# Editing a nanobody against a bacterial ABM domain-containing protein

The target is a bacterial ABM domain-containing protein: MGWIEAVHLRAYSRLERDEAVSAFHQLTAPDHEKDLGGIELFRDIALDNDLCVCIHWRGEAPRRGKSNLGLQLAAAFSEFGQINYSVWTREGRVASKARSTHGKGAI

The starting nanobody, numbered sequentially along the chain: QVQLVESGGGSVQPGESLRLSCQASGRISFPYDMAWYRQAPGKQRELVARISLFGRTEYGDSAWGRFTISRDNTRNTVYLQMTSLNVEDTAVYYCNGAVAIPAGPGATEEYWGRGTQVTVSS

Structure prediction before any mutation:
């Protein structure tokens, strides 16, 4: 079971949005961070200056905590705009069923 | 719980260069903001340079054009490259780190190293 942290940034301007994207690409994922599954960047389709840094964790969500990694990332991204930071655990999942078994034979 | 350890200080002649290092360790070894400060005898501690987790920099008036701060996040180390040193640069140089903590919105802690002496004399 996994959990996620969402660091939402509303950048002050297009310039700060672009600088935040550049800063994200400068990040070095810690190889030694226990249970880190990955860090992704998303841009809001409708709000051009809104970004979300999504931190994926393996294992069980902490009862009350924000991770040390998440706290430092949120603090560092705050120079580009206003931060909203939240922690999420899975409440449920509805799996989709594969409809076709003919994938073999196609290129 | 962060420890900051400075190294690279020493005695040099005017016009020479030194490189200071500060390695962060402990539970949180990558503070979101790191800086060098200095304090000469009888003077107030002053900012020399600051660098963010992403490499954005700020320089104090005394350092402008002569000093370069840099950061290696894979080694949890911040550097201060000092060139064209003069007698007025004689001071104790301190590493500083700012760490976000879960004690409320915007809550931070600051950590300081013990300092390293830089002496510039002919």
């Amino acid at each position: 079971m996994g959990w996620i942290e969402a660091v939402h940034l509303r950048a002050y301007s297009r310039l700060e949005r672009d600088e935040a994207v550049s800063a994200f690409h400068q990040l070095t994922a810690p190889d030694h961070e226990k249970d880190l599954g990955g860090i992704e960047l998303f841009r809001d389709i409708a709000l051009d200056n809104d970004l979300c840094v999504c931190i994926h964790w393996r294992g069980e969500a902490p009862r009350r905590g924000k991770s040390n990694l998440g706290l430092q990332l949120a603090a560092a991204f705050s120079e580009f705009g206003q931060i909203n930071y939240s922690v999420w655990t899975r409440e449920g999942r509805v799996a989709s069923k594969a409809r076709s078994t003919h994938g073999k034979g196609a290129i | 719980q962060v420890q900051l350890v400075e190294s690279g200080g020493g005695s040099v002649q005017p016009g020479e260069s030194l490189r200071l290092s500060c390695q962060a360790s402990g539970r949180i070894s990558f503070p979101y903001d790191m800086a060098w400060y200095r304090q000469a005898p009888g003077k107030q501690r002053e900012l020399v340079a600051r660098i963010s987790l992403f490499g954005r920099t700020e320089y104090g008036d005394s350092a402008w054009g002569r000093f370069t701060i840099s950061r290696d996040n894979t080694r949890n180390t911040v550097y201060l490259q000092m060139t064209s040193l003069n007698v007025e640069d004689t001071a104790v140089y301190y590493c500083n780190g700012a760490v976000a903590i879960p004690a409320g919105p915007g809550a931070t802690e600051e950590y300081w190293g013990r300092g390293t002496q830089v002496t510039v004399s002919s």

Every structure and outcome here comes from a prediction, and none was measured in a lab.

Design 1. R27Y/I28F/Y32D/V99R edits the starting nanobody, our first reference. In CDR1, R27 grazes target N68, I28 rests on target N68 and Q72, and Y32 lies against target Q72 and A75; V99 in CDR3 brushes that same Q72. Predicted affinity falls sharply, and no reliable pose emerges. Placing new charges near this uncharged stretch of helix may be costly, but no single edit can be blamed.

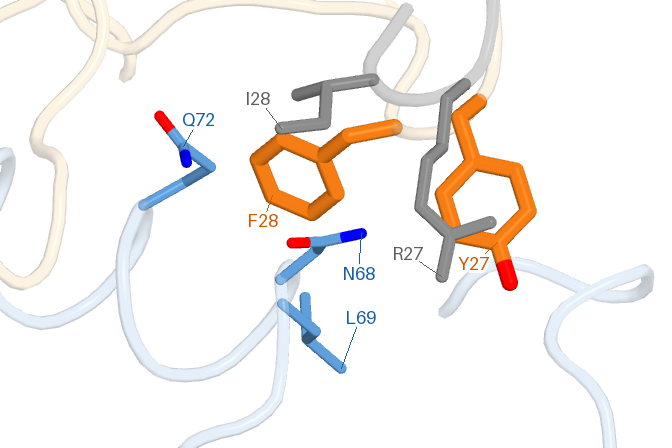
I28F and R27Y laid onto the reference pose near target N68, L69 and Q72, with old side chains gray, new ones orange and target residues blue. Here and below, any dashes link polar atoms that lie close in one sampled model; the text goes by what most predictions agree on, which may be fewer bonds.

Design 2. R27S/Y32S shrinks two CDR1 residues, one skimming target N68 and the other covering target Q72 and A75. The design scores far below the reference and has no dependable placement. Y32 makes more contact, so losing its ring is the likelier cause.

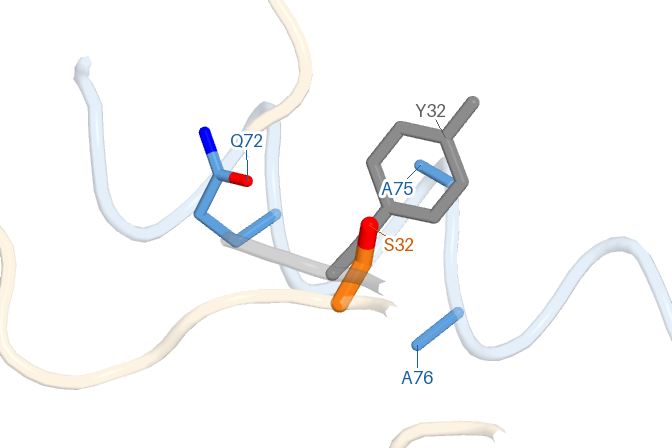
Y32S beside target Q72, A75 and A76.

Design 3. F30H/Y32F/S52Y/R56Q spans CDR1 and CDR2. F30 leans on target L69 and Q72, Y32 on target Q72 and A75, and S52 has no lasting partner. R56 forms a salt bridge with target E79 and lies against target F80. The calculation strongly disfavors the set, leaving the pose uncertain. A more polar ring, a lost charge pair and extra bulk at binder position 52 are all suspects.

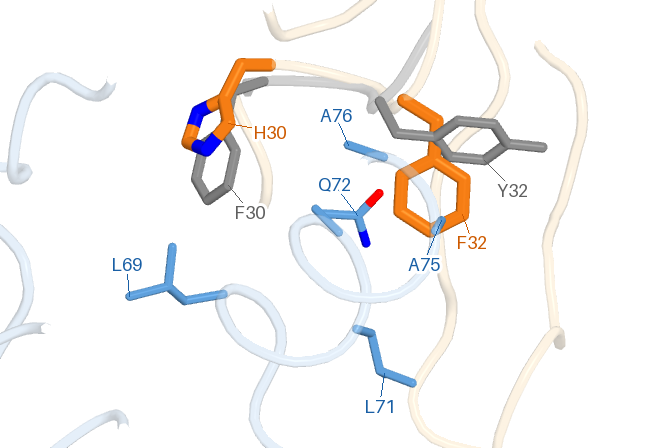
Y32F and F30H overlaid on the reference pose, with target L69, L71, Q72, A75 and A76.

Design 4. P102H replaces a CDR3 proline that sits against target L71. It outperforms the start in silico and becomes the reference. H102 only grazes target L71, but its neighbor A103 now reaches target K66. Removing proline's backbone constraint may let the loop settle more comfortably.

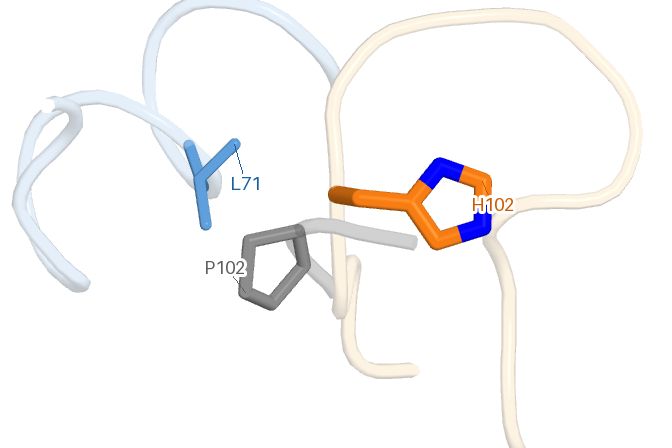
P102H next to target L71.

Design 5. L53M/F54D/R56Y/I101M falls mostly in CDR2. L53 now touches target L27, Q72, L73 and A76, and F54 covers target A23, L27, A76 and F77. R56 pairs with target E79, while I101 in CDR3 skims target L71. Computed binding drops steeply, with no credible pose. Aspartate seems a poor match for so hydrophobic a patch, though the salt bridge is removed too.

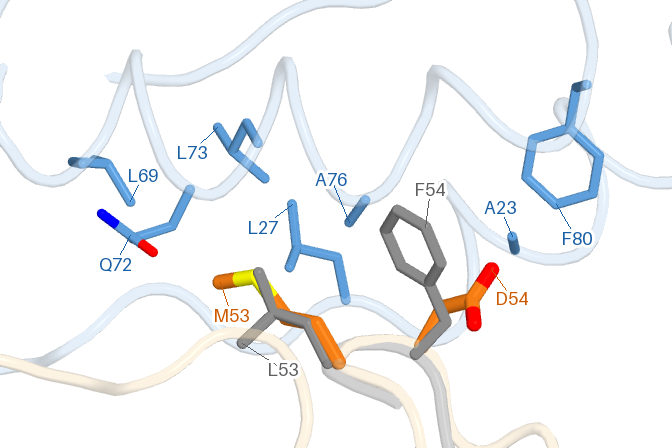
F54D and L53M placed on the reference pose among target A23, L27, L69, Q72, L73, A76 and F80.

Design 6. In R27I/F30L/Y32R/V99L, the outgoing R27 has a backbone hydrogen bond to target N68, and F30 spreads over target P30, N68, L69 and Q72. Y32 meets target Q72 and A75, and V99 brushes target Q72. The design underperforms in silico. I27 keeps the hydrogen bond, but L30 reaches only target P30 and L69, and R32 trades its packing for a backbone hydrogen bond to target Q72. L99 presses closer to that glutamine, apparently too little to make up for two missing rings.

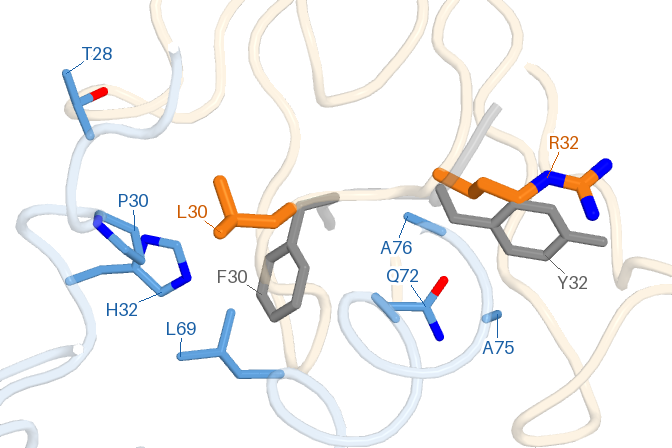
F30L and Y32R with target T28, P30, H32, L69, Q72, A75 and A76.

Design 7. Y32F/F54L/R56H/V99I alters the ring on target Q72 and A75, the ring on the hydrophobic patch, the salt bridge to target E79 and a light contact with target Q72. Predicted affinity holds about level, and the reference stays. F32 adds target A76, L54 keeps target A23, A76 and F77, and H56 hydrogen-bonds to target E79. Each swap preserves much of the old interaction, which probably explains the tie.

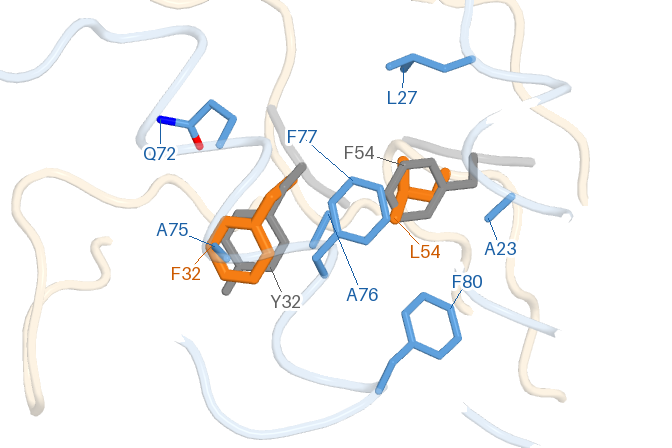
F54L and Y32F with target A23, L27, Q72, A75, A76, F77 and F80.

Design 8. I28P puts proline where isoleucine meets target N68 and Q72. The design scores about even with the reference and is not kept. P28 holds the same partners. Binder Y32 gains a backbone hydrogen bond to target Q72, and R56 a salt bridge to target E19, so added contacts need not raise predicted affinity.

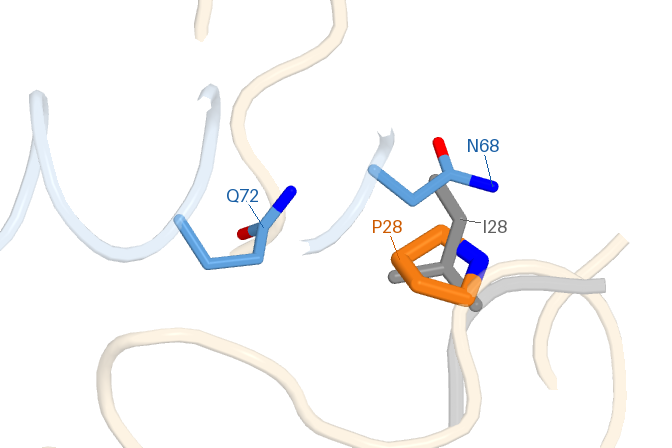
I28P against target N68 and Q72.

Design 9. I28P/F54L/A98V/E110D combines that proline with a smaller residue on the patch around target A23, L27, A76 and F77. In CDR3, A98 grazes target Q72 and E110 has no steady partner. The calculation favors the combination, which becomes the reference. L54 gives up target L27, Y32 extends to target A76, and the two new bonds from design 8 return. Since I28P alone is neutral, the gain presumably needs at least one of the other edits.

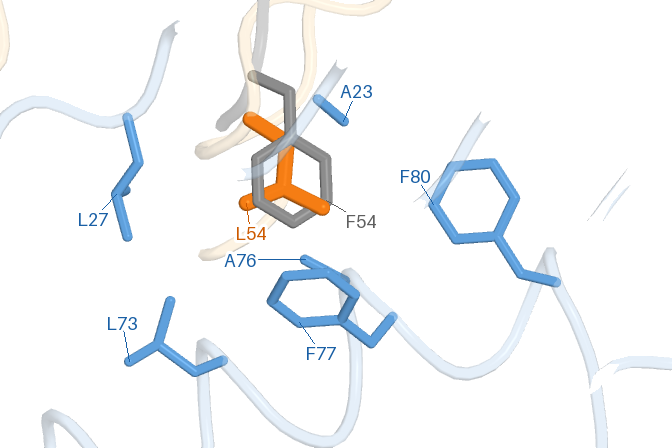
F54L among target A23, L27, L73, A76, F77 and F80.

Design 10. L54Y replaces the leucine nestled against target A23, A76 and F77. Computed binding goes down. Y54 leaves target F77 for F80 and hydrogen-bonds to target E79. Meanwhile binder R56 loses target E19 and F80, and framework residue N73 loses its hydrogen bond to the backbone of target T28. The longer, hydroxyl-tipped ring seems to gain contacts at its neighbors' expense.

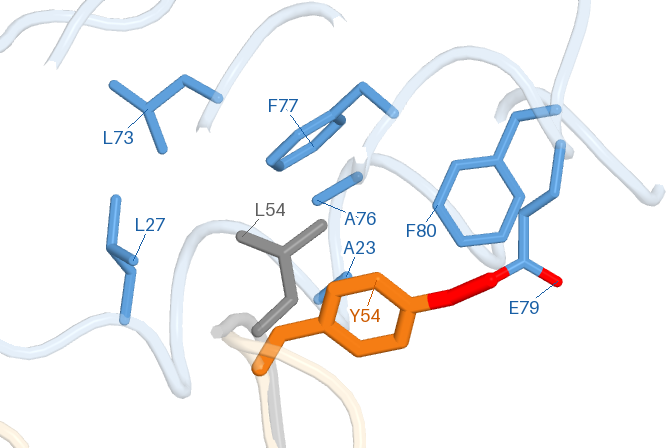
L54Y with target A23, L27, L73, A76, F77, E79 and F80.

Design 11. Y32V/A103L changes the ring on target Q72, A75 and A76, along with the alanine touching target K66. The pair scores below the reference. V32 keeps the same partners, L103 moves to target A74 and Y85, and binder A100 slips off target L71. Either thinner coverage by valine or a displaced CDR3 could be responsible.

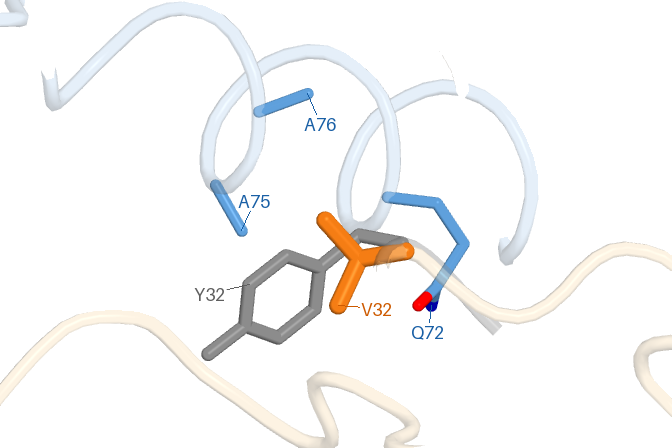
Y32V facing target Q72, A75 and A76.

Design 12. P28S/L53W swaps the proline on target N68 and Q72 and the leucine on target Q72 and L73. Predicted affinity plunges, and the binder finds no convincing position. Tryptophan may be too large to fit against the helix, although the serine could also contribute.

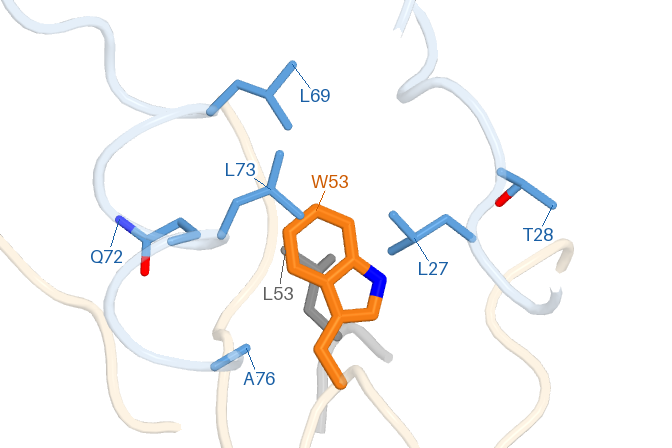
L53W amid target L27, T28, L69, Q72, L73 and A76.

Design 13. V99T/I101T makes two CDR3 residues more polar; they lightly touch target Q72 and L71, respectively. The design outperforms the reference in silico and takes its place. Both threonines remain peripheral, but H102 now rests on target R64 and L71 and hydrogen-bonds to the backbone of target K66, which A103 releases. The benefit looks indirect, perhaps through a better loop shape.

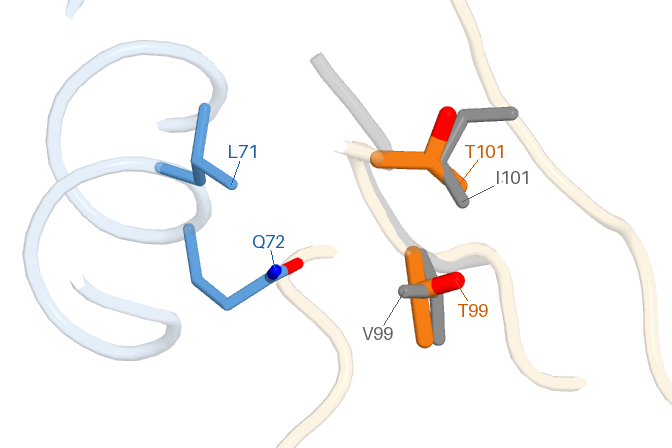
V99T and I101T near target L71 and Q72.

Design 14. L53R puts a charge in place of the leucine contacting target Q72 and L73. It scores far below the reference, with no trustworthy pose. This lone edit suggests that the site wants a compact nonpolar side chain, since burying arginine without an acidic partner is expensive.

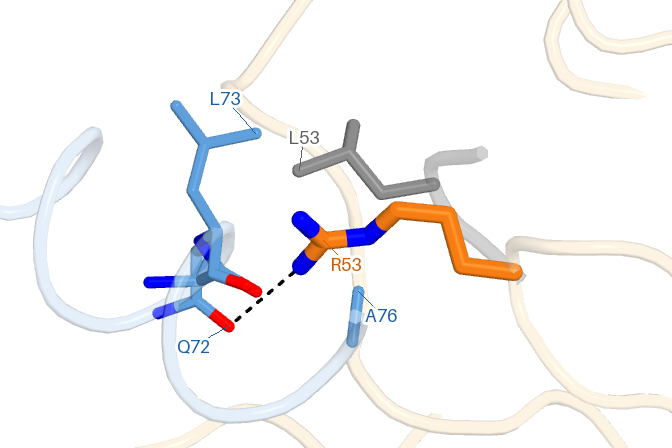
L53R beside target Q72, L73 and A76.

Design 15. L54M offers target A23, A76 and F77 a longer, unbranched replacement for leucine. The calculation disfavors it. M54 keeps all three and adds target F80, but binder N73 again loses its bond to target T28. As with tyrosine, extra reach may nudge the binder out of position.

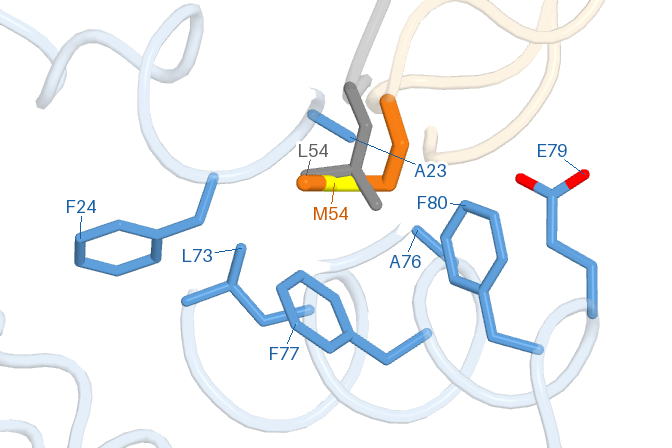
M54, from the edit L54M, with target A23, F24, L73, A76, F77, E79 and F80.

Design 16. F30T/V98T replaces a ring spanning target P30, E33, N68, L69 and Q72, plus a valine at the edge of target Q72. Predicted affinity falls. T30 only skims target P30 and Q72, while T98 stays marginal; binder Y32 also loses target A76. Threonine probably cannot fill the space the ring occupied, echoing leucine in design 6.

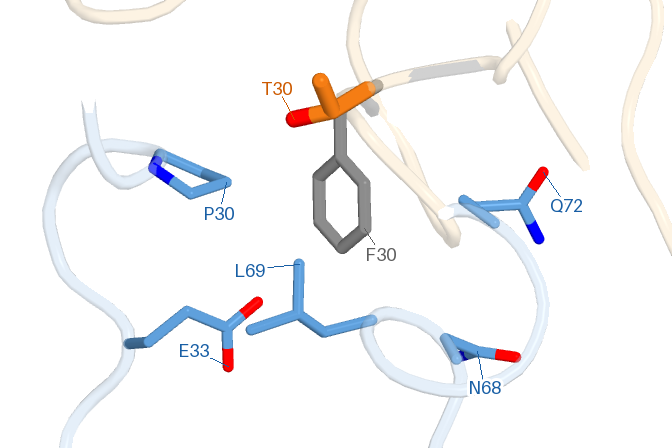
F30T with target P30, E33, N68, L69 and Q72.

Design 17. R56Y/T99G removes the arginine that bridges target E19 and E79 and leans on target F80, together with a threonine grazing target Q72. Computed binding goes down sharply, and no firm pose remains. Tyrosine cannot supply the charge, and glycine may loosen CDR3.

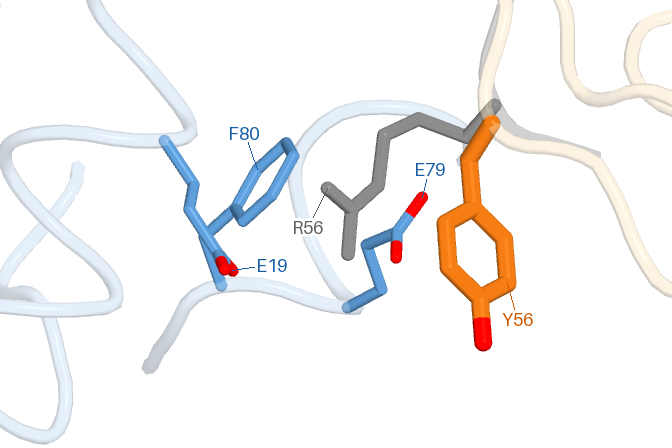
R56Y superimposed on the reference pose near target E19, E79 and F80.

Design 18. P28K/R56N changes the same arginine and the proline on target N68 and Q72. The design underperforms by a wide margin in silico, and its placement is unresolved. Asparagine is probably too short and uncharged to engage both glutamates. Still, histidine was tolerated here in design 7, and the lysine may share the blame.

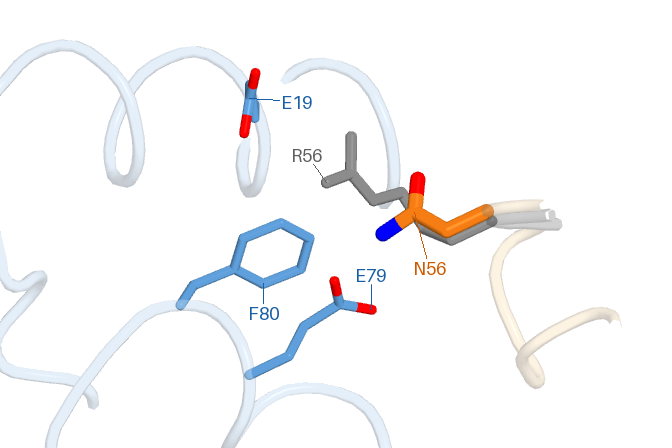
R56N set onto the reference pose with target E19, E79 and F80.

Design 19. P28I/L54F/H102P/D110E restores four starting residues. P28 touches target N68 and Q72, L54 sits on the hydrophobic patch, H102 engages target R64, K66 and L71, and D110 has no regular contact. Predicted affinity falls a long way. I28 keeps its partners and F54 adds target L27 and F80, but P102 retains only target L71. Losing the histidine's interactions plausibly matters, in line with design 4, though this design does not isolate it.

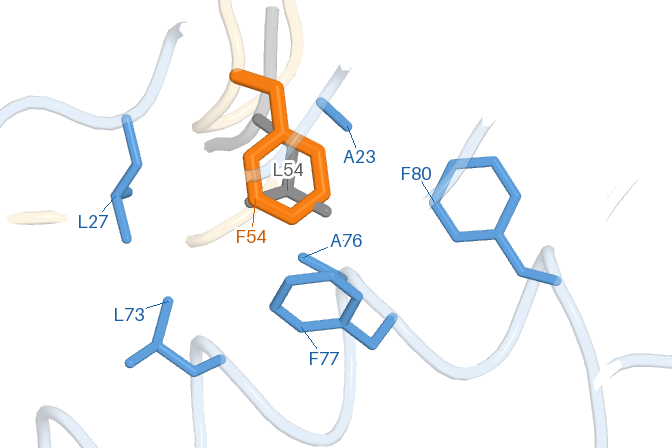
L54F among target A23, L27, L73, A76, F77 and F80.

The best design overall is design 13, which carries I28P/F54L/A98V/V99T/I101T/P102H/E110D. It scores far above the start and has a confidently predicted interface.

Its sequence is: QVQLVESGGGSVQPGESLRLSCQASGRPSFPYDMAWYRQAPGKQRELVARISLLGRTEYGDSAWGRFTISRDNTRNTVYLQMTSLNVEDTAVYYCNGVTATHAGPGATEDYWGRGTQVTVSS

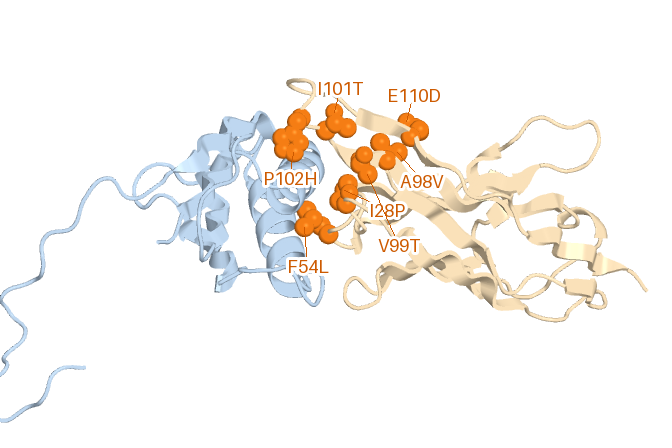
The final complex, with the target pale blue, the binder pale orange and side chains that differ from the start as orange spheres.

The predictions favor a binder that wraps the target helix running from N68 to F80, with Q72 at the center. In CDR1, that means aromatic rings at binder positions 30 and 32, with proline or isoleucine at 28. In CDR2, leucine suits both 53, against target Q72 and L73, and 54, against target A23, A76 and F77. Binder position 56 appears to need a partner for target E79, and arginine also reaches target E19.

In CDR3, the calculation prefers histidine at 102, facing target R64, K66 and L71, supported by the threonine pair at 99 and 101. Binder A100 holds target L71 and Q72, while framework N73 and T74 meet target T28 and D31.

The clearest edits to avoid are arginine at binder position 53 and tyrosine or methionine at 54. Evidence from combined edits also argues against bulk at 53, charge at 54, shrinking either CDR1 ring, and glutamine, asparagine or tyrosine at 56.